# A nanobody against a Ppx/GppA phosphatase domain-containing protein

A tryptophan on a strand was the landmark of this site, which also offered hydrophobic side chains on helices and arginines on a loop. Our target was a Ppx/GppA phosphatase domain-containing protein from Burkholderiales, possibly just one domain of it.

Target sequence: MALQRPSTPKRRSLPAAARPDPRREMLRDGLRQTVDHLKQRRADLIDAGTIADYVALNWLEWHGGSLRLTIVGGNVCKQMAPAAPTS

Starting nanobody: QVQLQESGGGLVQAGGSLRLSCAASGSISKISYTGWYRQAPGKQRELLASIYDNGRTRYADSVKDRFTISRDNAKNTVYLQINSLKPEDTAVYYCNSEIIDRGGGLYRYWGQGTQVTVSS

Modelled complex:
């Protein structure tokens, strides 16, 4: 059974019901570092529950006994790459 | 260089209990996740219970009032207590663990299984 997370609602349109998920935000902010730790064989630096949460989000997946970044997870990493600005 | 071994299966009367063990050996730094599964002949393998490195547990609805997963990190062993056993619980029980080896890599392993047979 796939873990279902609430989709992020459109901002300001209708509801006050959708809230930022602090755990999901922490996971997003940490995904690139987690991938780096896996690639560098430093899985000991990954906090408890983090891998399970990334797999449940479909940002990481198990393939042949090893973890790999999914397309969705790759897009999350690209969104983190530019810190900011315009132009 | 990491191996999982299940134990604790056997023949038990309906209503009885067993404690299954999943012991990891070899070049282990940490077990980050274990799931217990079972498979009866001709059926698909099903997930019964999980324990994560943060201590969280999850159970399939079919067993959540009878089965308890737990772990002993010092022994690199995860347990499945299976109570109120019924003939339909007859199956080979497997553990699947995600383990950080001493080289720092995270990999997923399966044990060979332990047979549980519940007689009426």
């Amino acid at each position: 059974m796939a873990l279902q997370r609430p989709s992020t609602p459109k901002r300001r349109s209708l509801p006050a019901a959708a809230r930022p998920d602090p755990r999901r935000e922490m996971l997003r902010d940490g995904l690139r570092q987690t991938v780096d730790h896996l690639k560098q064989r430093r899985a000991d630096l990954i906090d408890a529950g983090t891998i399970a949460d990334y797999v449940a989000l479909n940002w990481l997946e198990w393939h042949g006994g090893s973890l790999r970044l999914t397309i969705v997870g790759g897009n999350v990493c690209k969104q983190m790459a530019p810190a900011a600005p315009t132009s | 260089q990491v191996q999982l071994q299940e134990s604790g299966g056997g023949l038990v009367q309906a209503g009885g209990s067993l404690r299954l063990s999943c012991a990891a050996s070899g070049s282990i730094s940490k077990i980050s996740y274990t799931g217990w599964y079972r498979q009866a002949p001709g059926k698909q393998r099903e997930l019964l219970a999980s324990i994560y490195d943060n201590g969280r547990t999850r159970y399939a609805d079919s067993v959540k009032d009878r089965f308890t997963i737990s772990r002993d990190n010092a022994k690199n062993t995860v347990y499945l207590q299976i109570n109120s056993l019924k003939p339909e619980d007859t199956a080979v029980y497997y553990c699947n663990s995600e383990i950080i080896d001493r080289g720092g890599g995270l990999y997923r392993y399966w044990g060979q299984g332990t047979q549980v047979t519940v007689s009426s």

However plausible, the structures and binding effects were all computed, never measured. Numbering ran sequentially along each chain, without an antibody scheme.

The binder initially made most of its contacts through CDR3. Its L106 nestled against the target's L38, I51 and W62, its E98 and R108 also leaned on W62, and its D101, G103 and Y107 held the target's R41. A script chose replacements in the binder, and each mutant was built on and compared with the best design so far, the reference.

## CDR2, CDR3 and the target's arginine loop

The first mutant combined N to H at position 54, I to T at position 100 and D to F at position 101. Its predicted binding was far weaker than that of the reference. The binder's N54 had lacked a steady partner, but I100 had rested on the target's A43, and D101 had formed a salt bridge with R41. Losing either contact could have mattered, though no reliable pose emerged to say which.

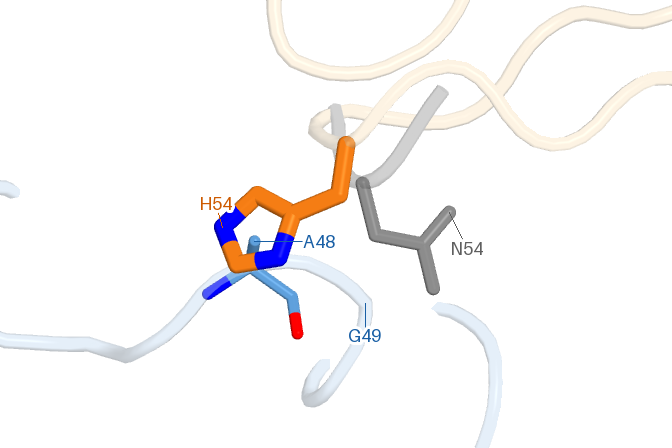
Position 54, N to H, overlaid on the reference pose near A48 and G49, with the old side chain gray, the new one orange and target residues blue. Each close-up shows one of several predicted models, with close polar atoms joined by dashes; some don't hold up in repeat predictions, and the text doesn't count them.

In the model, Y to K at position 52, D to S at position 101 and G to D at position 103 appeared to leave binding no better or worse. Position 52 had no steady contact either way. S101 gave up the salt bridge to the target's R41, while D103 formed one in place of glycine's backbone hydrogen bond. The relocated charge may have compensated, and the reference stayed.

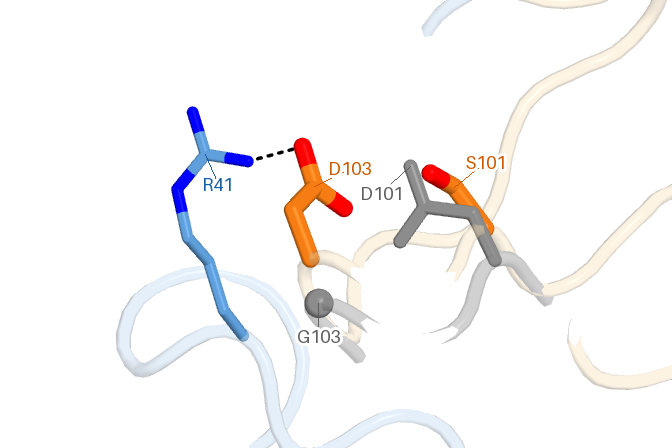
G to D at position 103 and D to S at position 101, beside the target's R41.

What I to S at position 100 produced was far weaker predicted binding. Isoleucine had covered the methyl group of the target's A43, and with small, polar serine the binder could not be placed reliably. That modest hydrophobic contact probably helped seat CDR3.

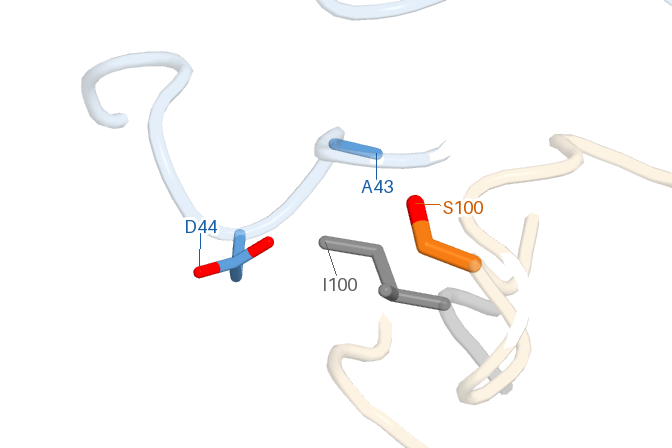
I to S at position 100, overlaid on the reference pose near the target's A43 and D44.

With D to L at position 53, computed binding was much weaker than the reference's. This CDR2 residue left the target's A48 for a backbone hydrogen bond with A56 and contact with N58. The pose shifted, and the binder's D101 and G103 both released R41, a loss the new contacts apparently could not repay.

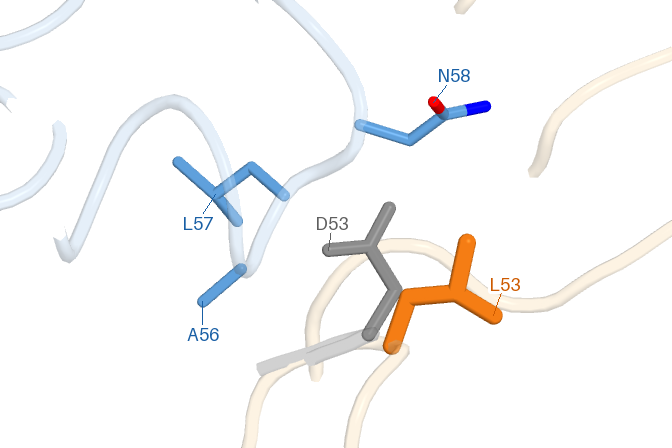
D to L at position 53 near the target's A56, L57 and N58, with the old binder overlaid on the new pose.

## Around the tryptophan

Together, D to V at position 101, L to F at position 106 and R to I at position 108 left the modelled binder far worse at binding. The original residues had supplied the salt bridge to the target's R41, packing around W62 and a backbone hydrogen bond to G65. With all three changed and no dependable pose, the blame could not be divided.

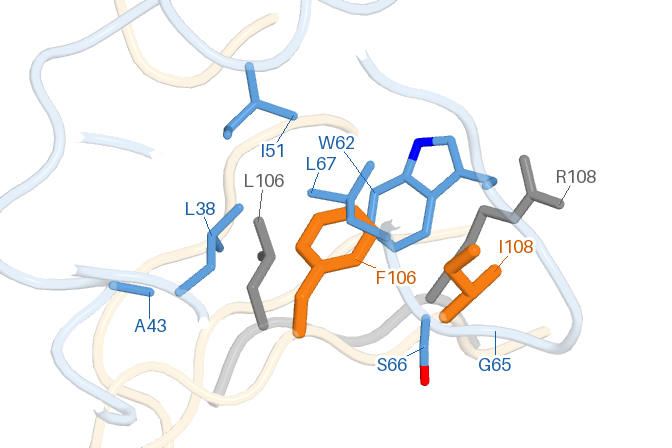
L to F at position 106 and R to I at position 108, overlaid on the reference pose near the target's L38, I51, W62 and G65.

Y to L at position 52, L to F at position 106 and Y to N at position 107 produced much weaker predicted binding. No trustworthy pose remained. Phenylalanine may have crowded leucine's place beside the target's W62, and asparagine may have been too short to copy tyrosine's hydrogen bond to R41.

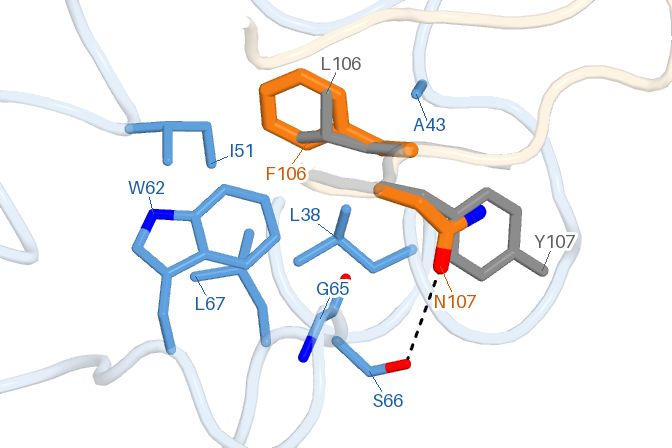
L to F at position 106 and Y to N at position 107, with the target's L38, I51, W62 and S66.

For E to N at position 98, predicted binding was stronger than that of the reference. Both side chains lay against the target's W62, so the contacts did not explain the gain. Perhaps a shorter, neutral amide was easier to bury beside the ring than a carboxylate. This mutant became the reference, carrying N98 forward.

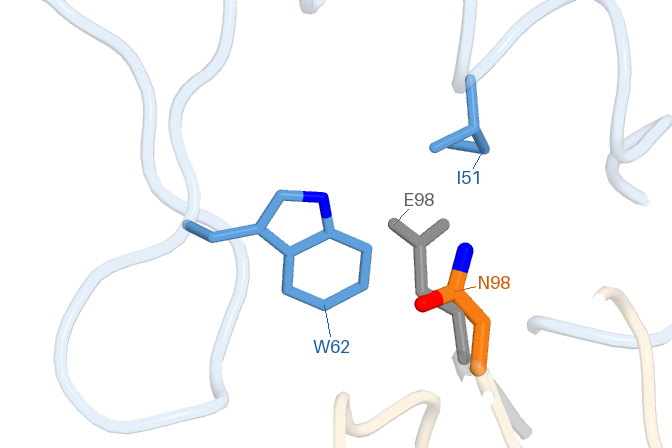
E to N at position 98, beside the target's I51 and W62.

## The CDR3 glycines and the target's alanines

In the model, G to P at position 104 appeared to make the nanobody a poorer binder. Proline kept the backbone hydrogen bond with the target's A43 and added contacts with R41, R42 and D44, but the binder's G103 lost its hydrogen bond to R41. The rigid ring may have strained the loop.

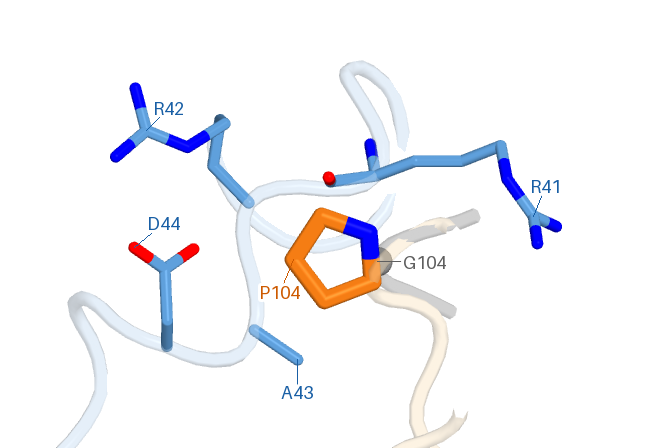
G to P at position 104, with the target's R41, R42, A43 and D44.

What came of N to I at position 98, I to A at position 100 and G to Q at position 104 was far weaker computed binding. These positions had engaged the target's W62 and A43, and the mutant had no convincing placement. Shrinking I100 was a plausible cause, given the serine result, but was not isolated here.

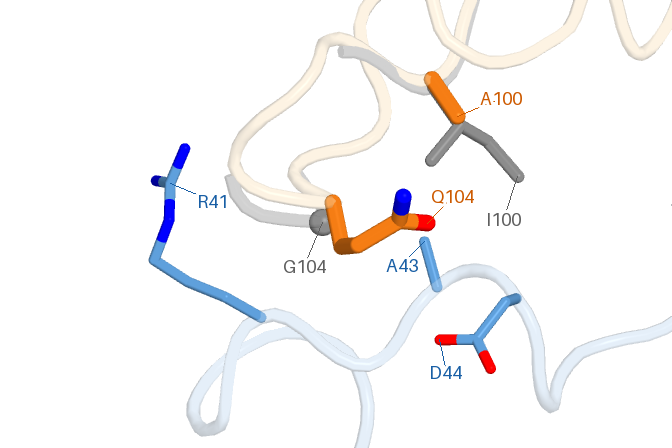
G to Q at position 104 and I to A at position 100, overlaid on the reference pose near the target's R41, A43 and D44.

With S to T at position 32, predicted binding was on par with the reference's. Either version of this CDR1 residue only grazed the target's A48, so the extra methyl group seemingly had little to do. It was not kept.

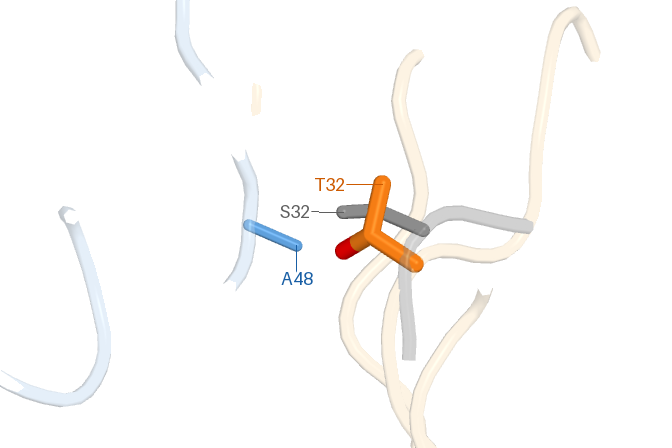
S to T at position 32, beside the target's A48.

Y to W at position 52, I to L at position 100 and L to W at position 106 left the nanobody much worse at binding in the model. Its Y52 had brushed the target's A48 and A52, while I100 and L106 had made hydrophobic contacts. Two bulky rings and altered branching may have spoiled the fit, although the pose was too uncertain to tell.

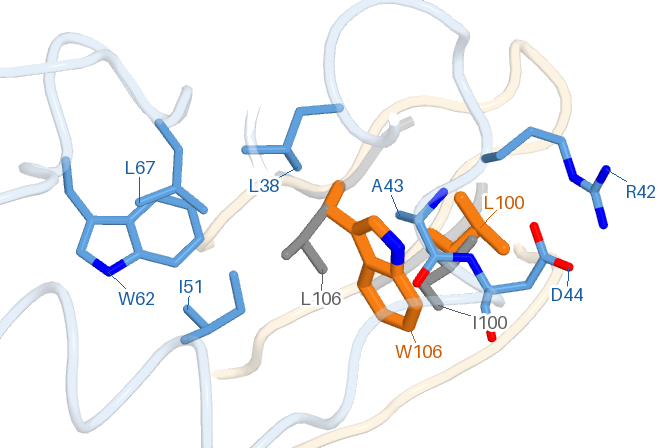
L to W at position 106 and I to L at position 100, overlaid on the reference pose near the target's L38, A43, I51 and W62.

G to S at position 104 yielded weaker predicted binding. The backbone hydrogen bond to the target's A43 survived, but the binder's Y107 came away from the target's S66. Since serine and proline each disturbed a contact elsewhere, the loop probably relied on glycine's backbone freedom.

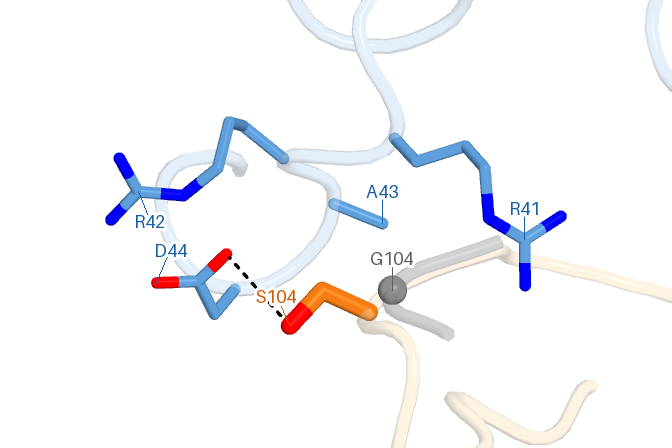
G to S at position 104, with the target's R41, R42, A43 and D44.

## The hydrophobic patch and adjoining strand

For L to F at position 106 alone, computed binding was weaker than that of the reference. Phenylalanine retained leucine's contacts with the target's L38, I51 and W62 and also reached A43 and L67. Touching more residues did not help, perhaps because a flat ring fitted this patch less comfortably than a branched chain.

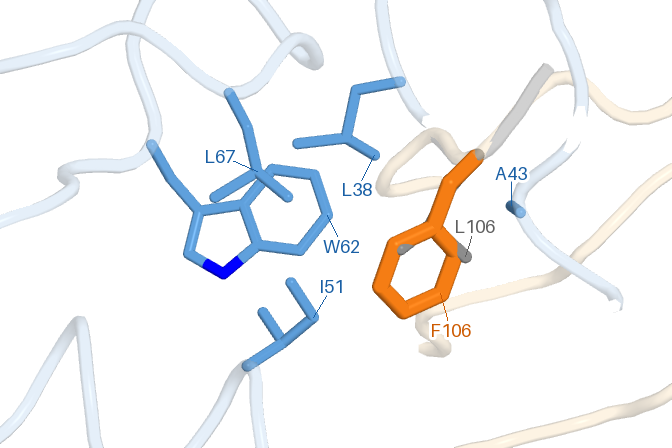
L to F at position 106, among the target's L38, A43, I51, W62 and L67.

As modelled, G to Q at position 105, L to W at position 106 and R to V at position 108 appeared to leave binding far worse. G105 had skimmed the target's R41 and A43, and the other two had pressed on W62. No pose was credible, but tryptophan may have overfilled the patch, and valine lacked arginine's long reach.

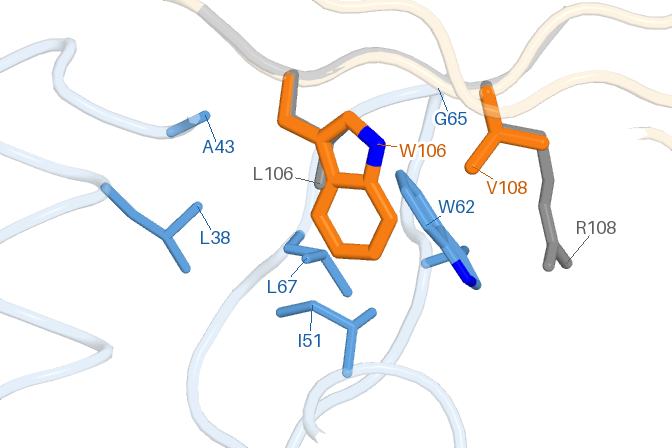
L to W at position 106 and R to V at position 108, overlaid on the reference pose near the target's L38, I51, W62 and G65.

What I to T at position 100, Y to M at position 107 and R to Y at position 108 produced was a large drop in predicted binding. The old residues had spanned the target from R41 and A43 to W62, G65 and S66, and the new contacts could not be established. Every mutant altering I100 or R108 had fared badly, though R108 was never changed alone.

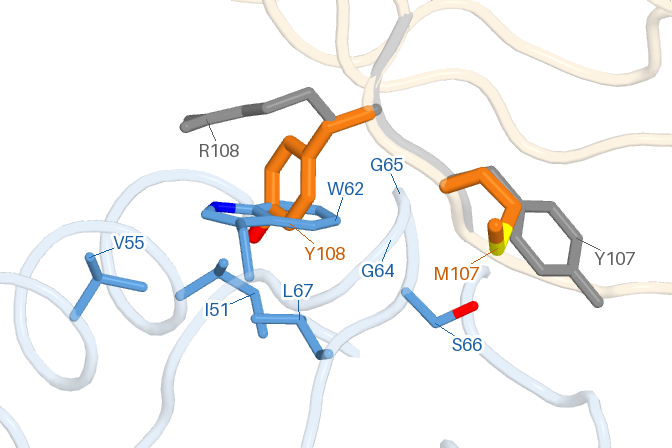
R to Y at position 108 and Y to M at position 107, overlaid on the reference pose near the target's W62, G65 and S66.

## CDR2 and the helix at the target's A48

With I to V at position 28, Y to F at position 52 and Y to H at position 107, predicted binding was stronger than the reference's. Position 28 still had no steady contact. H107 lacked tyrosine's hydrogen bond to the target's R41 and only brushed W62, G65 and S66. Meanwhile F52 settled onto the target's A48 and G49, and the binder's D53 pressed against A48 and hydrogen-bonded to its backbone. Removing the hydroxyl at position 52 may have let CDR2 sit closer, but no single replacement could be credited. All three entered the reference.

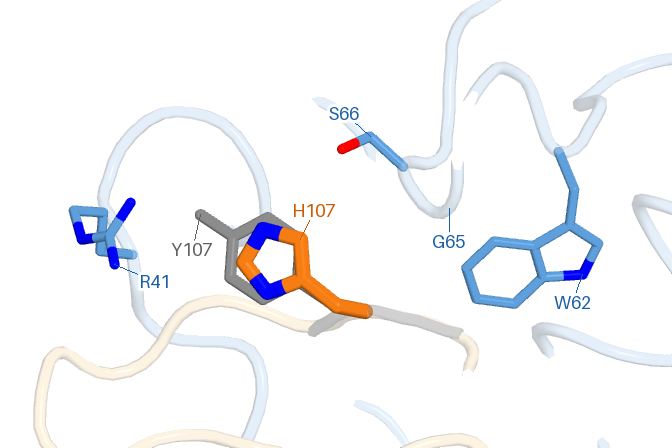
Y to H at position 107, with the target's R41, W62, G65 and S66.

In the model, F to K at position 52 left the nanobody far worse at binding. Lysine merely grazed the target's G49, and the binder's D53 lost its hydrogen bond to A48. A flexible, charged chain was presumably a poor substitute for the ring. Lysine had been tolerated in the second mutant, perhaps because position 52 then had no steady contact to lose.

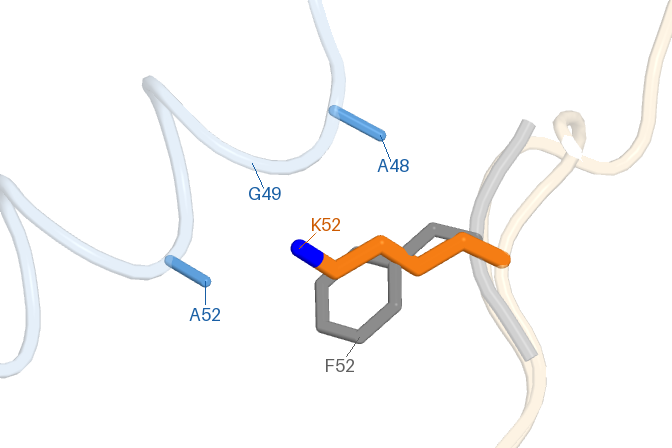
F to K at position 52, near the target's A48, G49 and A52.

F to S at position 52 produced weaker computed binding. Serine made no lasting contact, and the binder's D53 lost both its packing and its hydrogen bond at the target's A48. As with lysine, this suggested that the ring also helped position its neighbour.

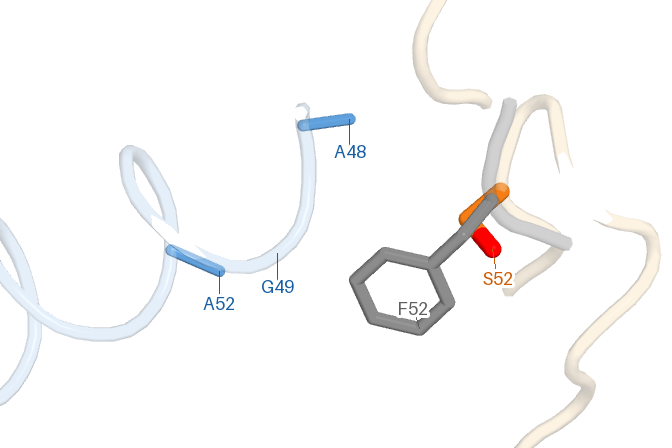
F to S at position 52, near the target's A48, G49 and A52.

## The whole interface

The best design carried I to V at position 28, Y to F at position 52, E to N at position 98 and Y to H at position 107. It was predicted to bind far better than the starting nanobody, with a confidently modelled interface.

Final sequence: QVQLQESGGGLVQAGGSLRLSCAASGSVSKISYTGWYRQAPGKQRELLASIFDNGRTRYADSVKDRFTISRDNAKNTVYLQINSLKPEDTAVYYCNSNIIDRGGGLHRYWGQGTQVTVSS

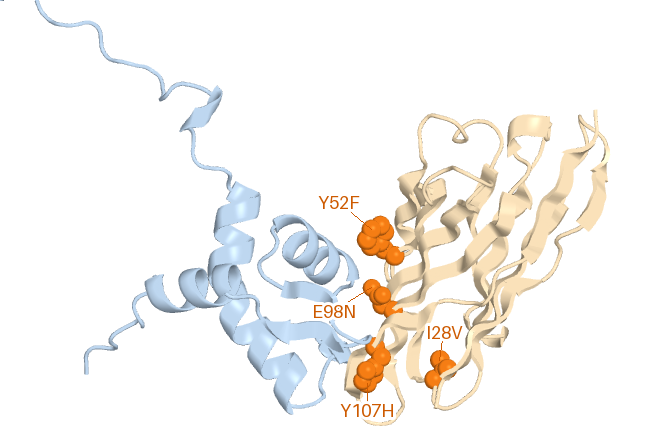
The final complex, with the target pale blue, the binder pale orange and side chains that differ from the start as orange spheres.

So what did this target want? In CDR3, the predictions favored branched hydrophobic side chains, with I100 on the target's A43 and L106 against its L38, I51 and W62. They favored neutral N98 over glutamate beside that tryptophan, and flexible G104 for the backbone bond to A43. The best design also kept R108 against the target's W62 and G65, and an acidic partner for R41 at position 101, though one at 103 seemed able to substitute. In CDR2, the predictions favored a nonpolar ring at position 52 on the target's A48 and G49, with D53 alongside.

They argued against serine at binder position 100, aromatic bulk at 106, replacing glycine at 104, leucine at 53, and trading F52 for a charged or small polar residue. Added contacts alone were no guarantee of better predicted binding.